How does a small protein take hold of a surface that is part exposed backbone, part grease and part charge? That is the problem posed by our site on benzoyl-CoA oxygenase component A, from Pseudomonadota. A strand offers backbone hydrogen bonds, the helices beside it present nonpolar side chains, and charged residues lie around them.

Here is the target sequence: MCDLKVGDKVQVIGPFGASFLMPNHPRSHIVMICTGTGSAPMRAMTEWRRRLRASGKFESGKLMLFFGARTQSELPYFGPLQSLPKDFIDINFAFSRTPGSPKRYVQDVMRERAADLAPLLQDPNAYFYVCGLKAMEEGVVMALHDVARNAGLNWEAIGQALKREGRLHLETY

And here is our starting design, a minibinder of 81 residues: DSRYEVYGVEEYEFDGERRFAFLLRIEHEGEVTAFIFMVERSALRDEVTFVVETDREGRNRFRVDFRLDRRGELEVDVRRV

In silico complex, binder last:
Amino acid sequence: MCDLKVGDKVQVIGPFGASFLMPNHPRSHIVMICTGTGSAPMRAMTEWRRRLRASGKFESGKLMLFFGARTQSELPYFGPLQSLPKDFIDINFAFSRTPGSPKRYVQDVMRERAADLAPLLQDPNAYFYVCGLKAMEEGVVMALHDVARNAGLNWEAIGQALKREGRLHLETY
Amino acid sequence: DSRYEVYGVEEYEFDGERRFAFLLRIEHEGEVTAFIFMVERSALRDEVTFVVETDREGRNRFRVDFRLDRRGELEVDVRRV
Repeated sequence: MCDLKVGDKVQVIGPFGASFLMPNHPRSHIVMICTGTGSAPMRAMTEWRRRLRASGKFESGKLMLFFGARTQSELPYFGPLQSLPKDFIDINFAFSRTPGSPKRYVQDVMRERAADLAPLLQDPNAYFYVCGLKAMEEGVVMALHDVARNAGLNWEAIGQALKREGRLHLETY
Repeated sequence: DSRYEVYGVEEYEFDGERRFAFLLRIEHEGEVTAFIFMVERSALRDEVTFVVETDREGRNRFRVDFRLDRRGELEVDVRRV
């Protein structure tokens, strides 16, 4: 059971935290899904893609962010993200407690974007990163299931491919 | 020849604990490998060391040391091994 060694390729294992391996492919699609302070690693990913684009090594691929929070005021560190060009990052907020507005959760917004997400579920160059609460993760997985089912895809096969190919990364609590 | 870069360092809360999130980029012989690390602050009371392999055959290994400096800010040191 404990056959893994400290320093195995592309792994950081231990009681000290977690790591996400980033795709080293100029045509990768990245879908970032987070709640609360789980957006911090997503900012690092966004900066990674910005630098790839600036260096001329980026060819194509979507960068999508789905971010759930109670209100916008809980996101002081998102100012720089909101100023990024819309053709660089596709940001989708879901605020559950904005006065005068309906509740929105990340999974609701993902279902609204089903036409964009369904092709990505099948794309071997599309990577999904989820960081935040466990309850959000459950809603996200259900939304991806609905996206796949409504597009006529086999969810069991999609889910297994995501796991086998290292295209779904989770850090939730 | 090897180069590395650490950027995007932010301290945040995760499940009631303080963590650092950052990107580590290693470039070696034209190949780039990048990781997002999310490391617990409490674990850095002492220096923490990992070895990372950047190719499938394990020929390129890097020692990565994480520690806090005197001001309590994250330091990362990377050396090929």

Nothing here comes from an experiment: the structures and all effects on binding are a model's predictions. We compare each candidate with the best design so far, which we call the template.

## Candidate 1: M38S

We begin on the binder's fourth strand, where M38 pairs its backbone with target A18 and rests against A18, S19, F20, P41 and E171. M38S underperforms in silico. The binder adopts a different pose, with serine pairing with target Q11 and touching T37. Methionine's long nonpolar side chain probably helps hold the strands in register, and it stays.

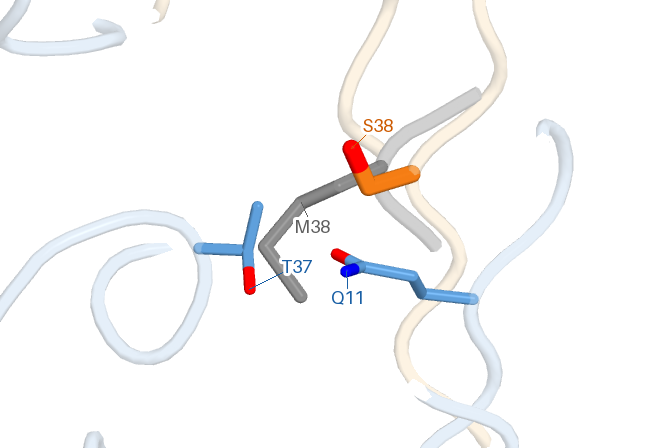
M38S near target Q11 and T37, with the old binder laid onto the new pose, the old side chain gray, the new one orange and target residues blue. The close-ups each come from a single predicted structure, whose polar contacts are dashed; the description keeps to bonds found in a majority of the models.

## Candidate 2: E5W

On the binder's first strand, E5 forms a salt bridge with target R51. With E5W, the design is far inferior by the score. Tryptophan finds no steady partner, and the pose changes. Lost charge pairing, added bulk or both could be responsible.

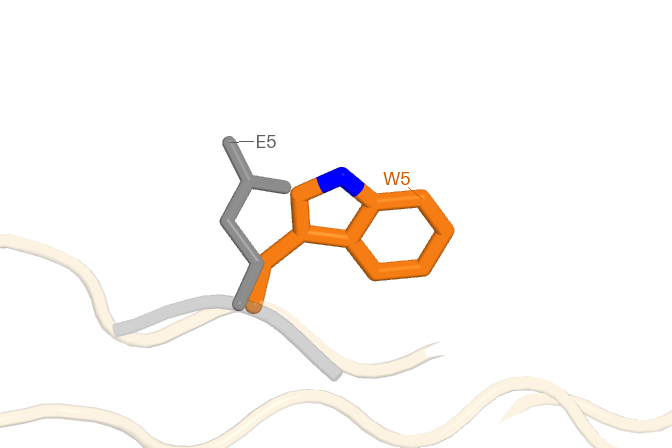
E5W, with the old binder laid onto the new pose and no target residue close enough to draw.

## Candidate 3: D15N

Now consider binder D15, a loop residue lying against target Y173. D15N removes its charge while nearly preserving its shape. This candidate outperforms the template in silico and takes its place. Asparagine still touches Y173, while binder F14 loses contact with target C131. The contacts don't explain the gain, though a neutral amide may sit more comfortably beside the aromatic ring.

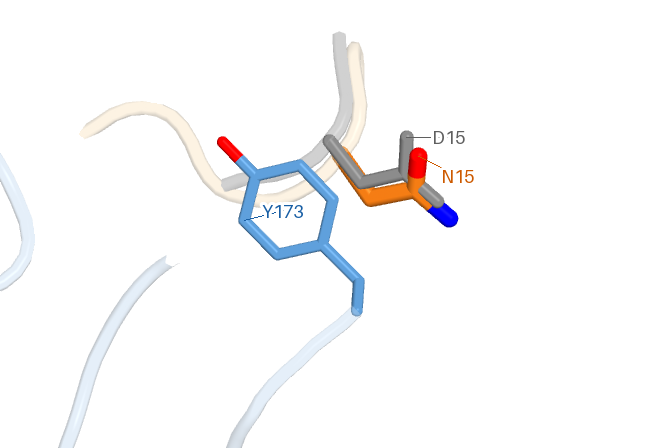
D15N beside target Y173.

## Candidate 4: R19P

R19, on the binder's third strand, makes a salt bridge with target E171. R19P underperforms by a wide margin in silico, and the binder can no longer be placed reliably. Proline removes both the positive charge and a backbone hydrogen-bond donor, so the damage may extend to the binder's own sheet.

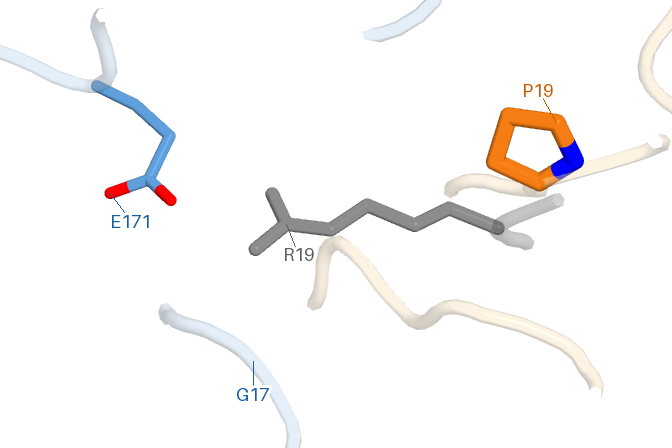
R19P laid onto the earlier pose, near target G17 and E171.

## Candidate 5: R56S

Another binder arginine, R56, sits in a loop and only grazes target R164. R56S comes out about level by the score, so the template stands. Serine just brushes target K9, suggesting that this position contributes little with either side chain.

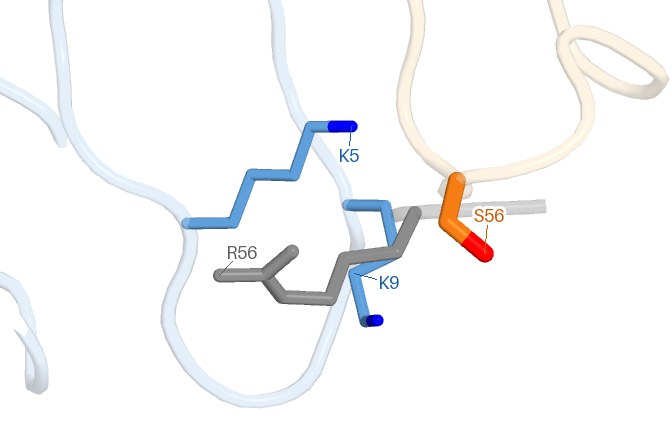
R56S near target K5 and K9, with the old binder laid onto the new pose.

## Candidate 6: Y12N

On the second strand, binder Y12 lies across the target's helical residues T37, A40 and P41. By the score, Y12N is far inferior. No dependable pose emerges. A small polar amide presumably cannot cover this largely nonpolar patch as the ring does.

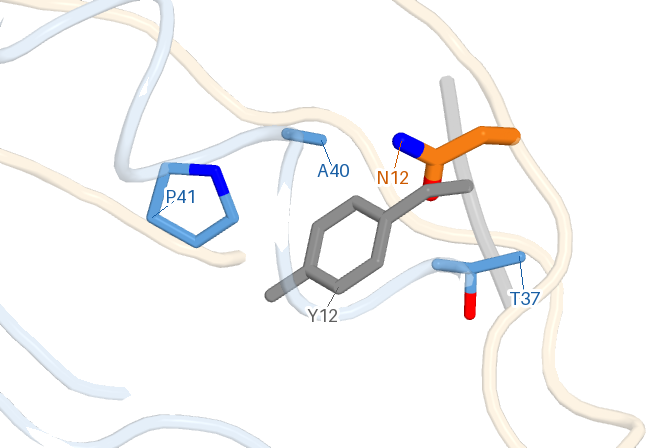
Y12N laid onto the earlier pose, facing target T37, A40 and P41.

## Candidate 7: F35W

Binder F35, on the fourth strand, nestles against target V10 and L21, and F35W enlarges its ring system. The candidate underperforms badly in silico. In a different pose, tryptophan meets target V12, G14 and P15. The likely reading is that the original arrangement has no room for it.

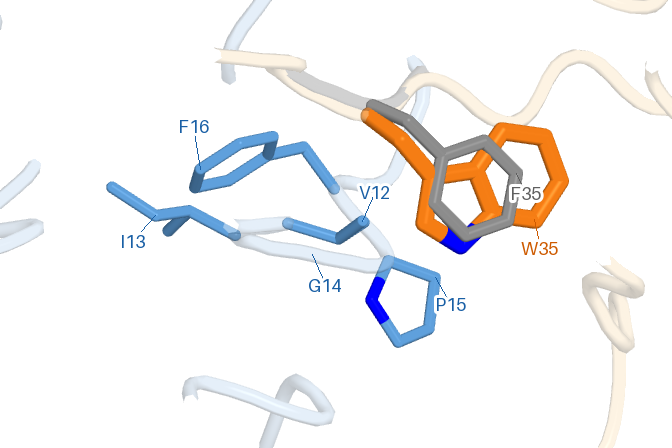
F35W with target V12, G14 and P15, the old binder laid onto the new pose.

## Candidate 8: A21W

From the third strand, binder A21 touches target A40 and P41. A21W proves far inferior by the score. Tryptophan reaches target A40 and A44, and binder F14 regains C131, but binder E10, Y12 and V32 lose their packing against target A40, T37 and W48, respectively. The large ring seems to wedge its neighbours away from the helical surface.

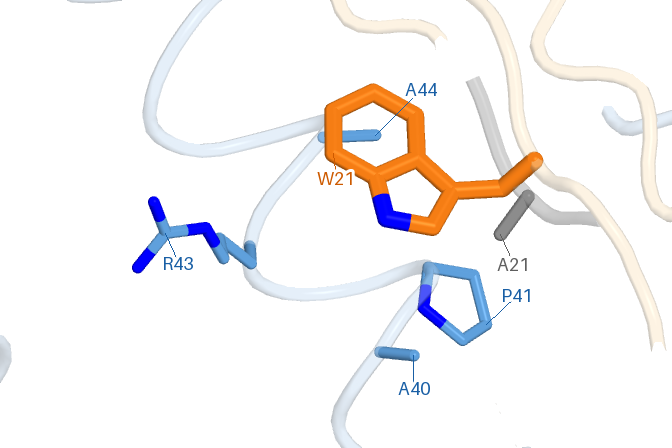
A21W among target A40, P41, R43 and A44.

## Candidate 9: T33M

T33, on the binder's fourth strand, makes only glancing contact with target L21. In silico, T33M underperforms heavily. The pose shifts, methionine skims target P15, F16 and L21, and binder V32 loses target W48. Such light contacts hardly explain the loss, but threonine's branched side chain may help keep this strand in shape.

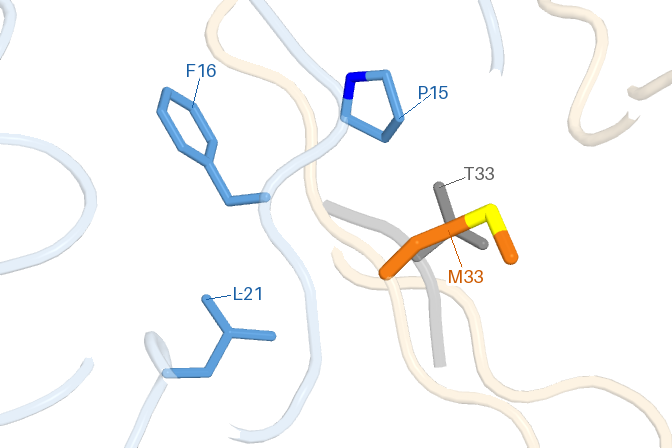
T33M near target P15, F16 and L21, with the old binder laid onto the new pose.

## Candidate 10: T49W

Move to the fifth strand, where binder T49 just reaches target I13. T49W makes little difference by the score and is not kept. Tryptophan has no lasting target contact, although binder F14 picks up target C131. The bulk is probably tolerated because it stays outside the interface.

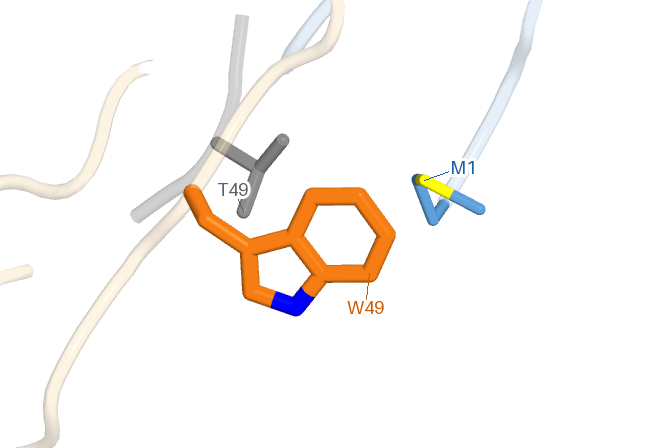
T49W with target M1.

## Candidate 11: F50L

Next door, binder F50 leans on target V12 and G17 in the current template. F50L trades that ring for a smaller, branched hydrocarbon. The result is superior by the score, and the template now carries D15N+F50L. Leucine contacts target C2 instead. It may fit this edge more easily, though the change of partners gives no firm explanation.

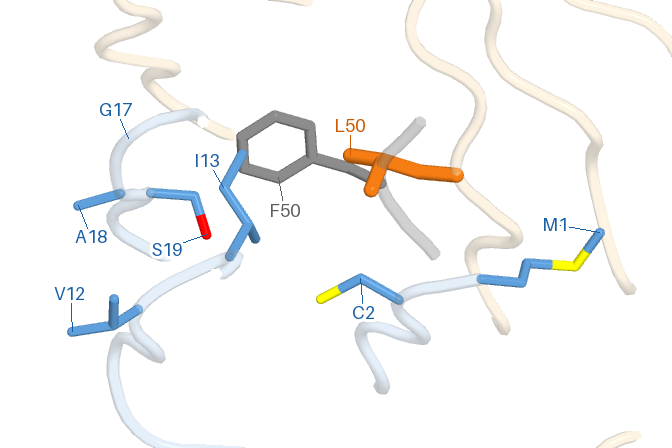
F50L with nearby target residues, including C2, V12 and G17.

## Candidate 12: E53S

In this template, binder E53 on the fifth strand makes backbone hydrogen bonds with target L4 and V6, and lies against K5 in a salt bridge. E53S roughly ties in silico, so glutamate stays. Serine retains only faint contact with L4 and V6, while binder F14 regains target C131. The lost interactions look substantial, yet they apparently add little or are compensated elsewhere.

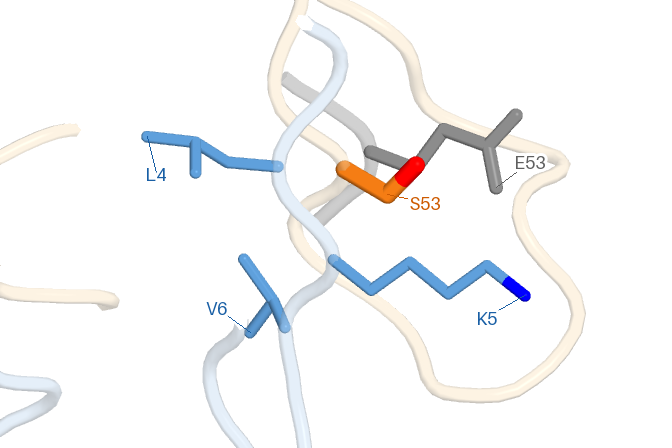
E53S alongside target L4, K5 and V6.

## Candidate 13: V52F

On the same strand, binder V52 lightly touches target L4. V52F is neither clearly superior nor inferior by the score, and we keep valine. Phenylalanine also just grazes L4, so its extra nonpolar surface seems to go unused.

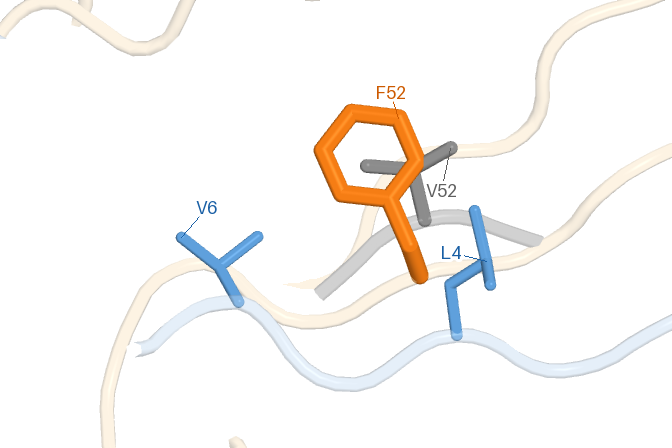
V52F near target L4 and V6.

## Candidate 14: N15Q

Back in the loop, binder N15 rests on target Y173, and N15Q lengthens it by one methylene. This substitution underperforms in silico. Glutamine still touches Y173, so the contacts offer no explanation. Taking aspartate, asparagine and glutamine together, we can infer a preference for a side chain that is both neutral and short.

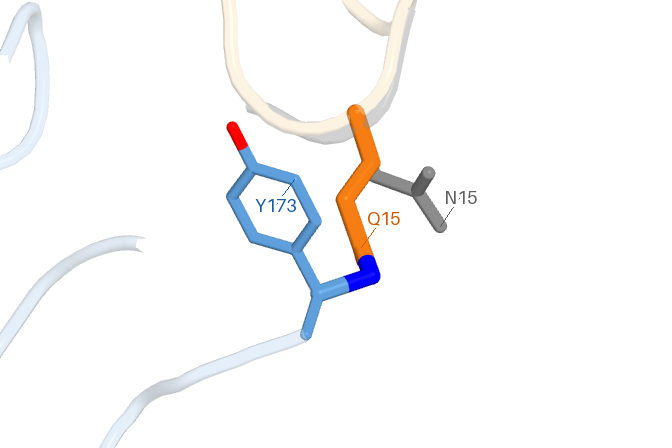
N15Q beside target Y173.

## Candidate 15: R25E

Binder R25, on the third strand, sits close to another positive residue, target K57. R25E reverses the binder's charge here. It outperforms the template in silico and is carried forward. Glutamate lies against target R51 and forms a salt bridge with it, so replacing repulsion with attraction is the likely benefit.

The neighbourhood also rearranges. Binder Y7 gains a hydrogen bond to target R51 but leaves E47 and W48, while binder L23 picks up E47. A backbone hydrogen bond appears from binder G30 to target K57, and the one from binder V32 to target N24 disappears.

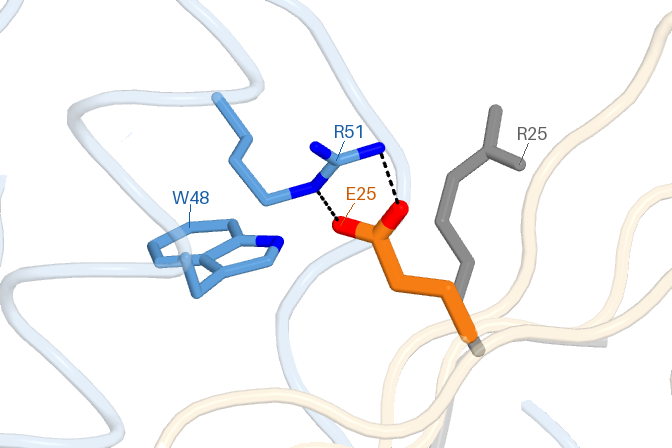
R25E with target W48 and R51.

## Candidate 16: Y12L

We return to binder Y12 and its contacts with target T37, A40 and P41, this time with a nonpolar substitution, Y12L. The candidate is far inferior by the score. Leucine keeps T37 and A40 but misses P41. Binder F14 regains target C131, but binder R19 loses its salt bridge to E171, and binder E10 and M38 lose target A40 and S19, respectively. Since asparagine also fares poorly, this patch probably needs the reach and flat face of a ring.

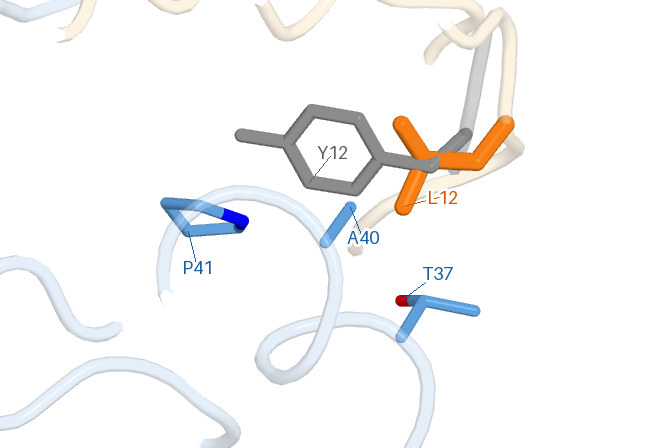
Y12L facing target T37, A40 and P41.

## What this target asks of a binder

The best design overall is D15N+F50L+R25E, which far outperforms the start in silico and has a confidently predicted interface.

Its sequence is: DSRYEVYGVEEYEFNGERRFAFLLEIEHEGEVTAFIFMVERSALRDEVTLVVETDREGRNRFRVDFRLDRRGELEVDVRRV

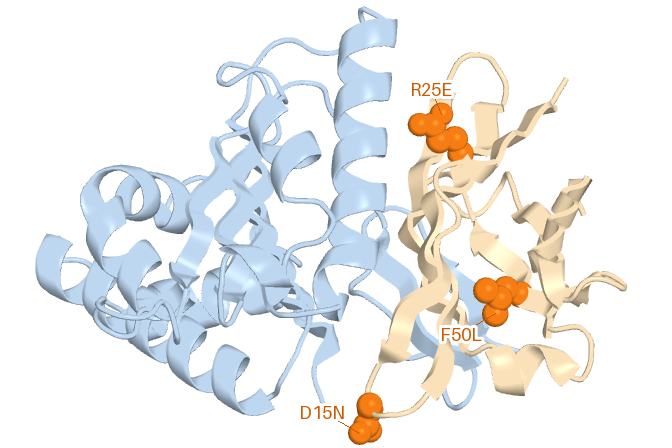
The whole final complex, with the target pale blue, the binder pale orange and side chains that differ from the start as orange spheres.

The predictions favor a binder built around strand pairing. Binder A34, I36, M38 and E40 form backbone hydrogen bonds with target M22, F20, A18 and F16, while nonpolar side chains, including the long methionine at 38, cover the adjoining surface. Over target A40 and P41, they favor an aromatic ring at binder position 12 and a small residue at 21.

Around that core, predicted binding benefits from complementary charges: binder R19 facing target E171, and binder E25 facing R51. Binder E10 likewise pairs with target R43, though no candidate tests it. Glutamate is preferred to tryptophan at binder position 5, even though its salt bridge is absent from the final interface. At the edges, the predictions favor a short neutral amide at binder position 15 and leucine over phenylalanine at 50, while the substitutions tried at 49, 52, 53 and 56 matter little.

What they disfavor in the binder is extra bulk at 21, 33 or 35, smaller side chains at 12 or 38, proline in the strand at 19, and a positive charge at 25, next to the target's own basic residues.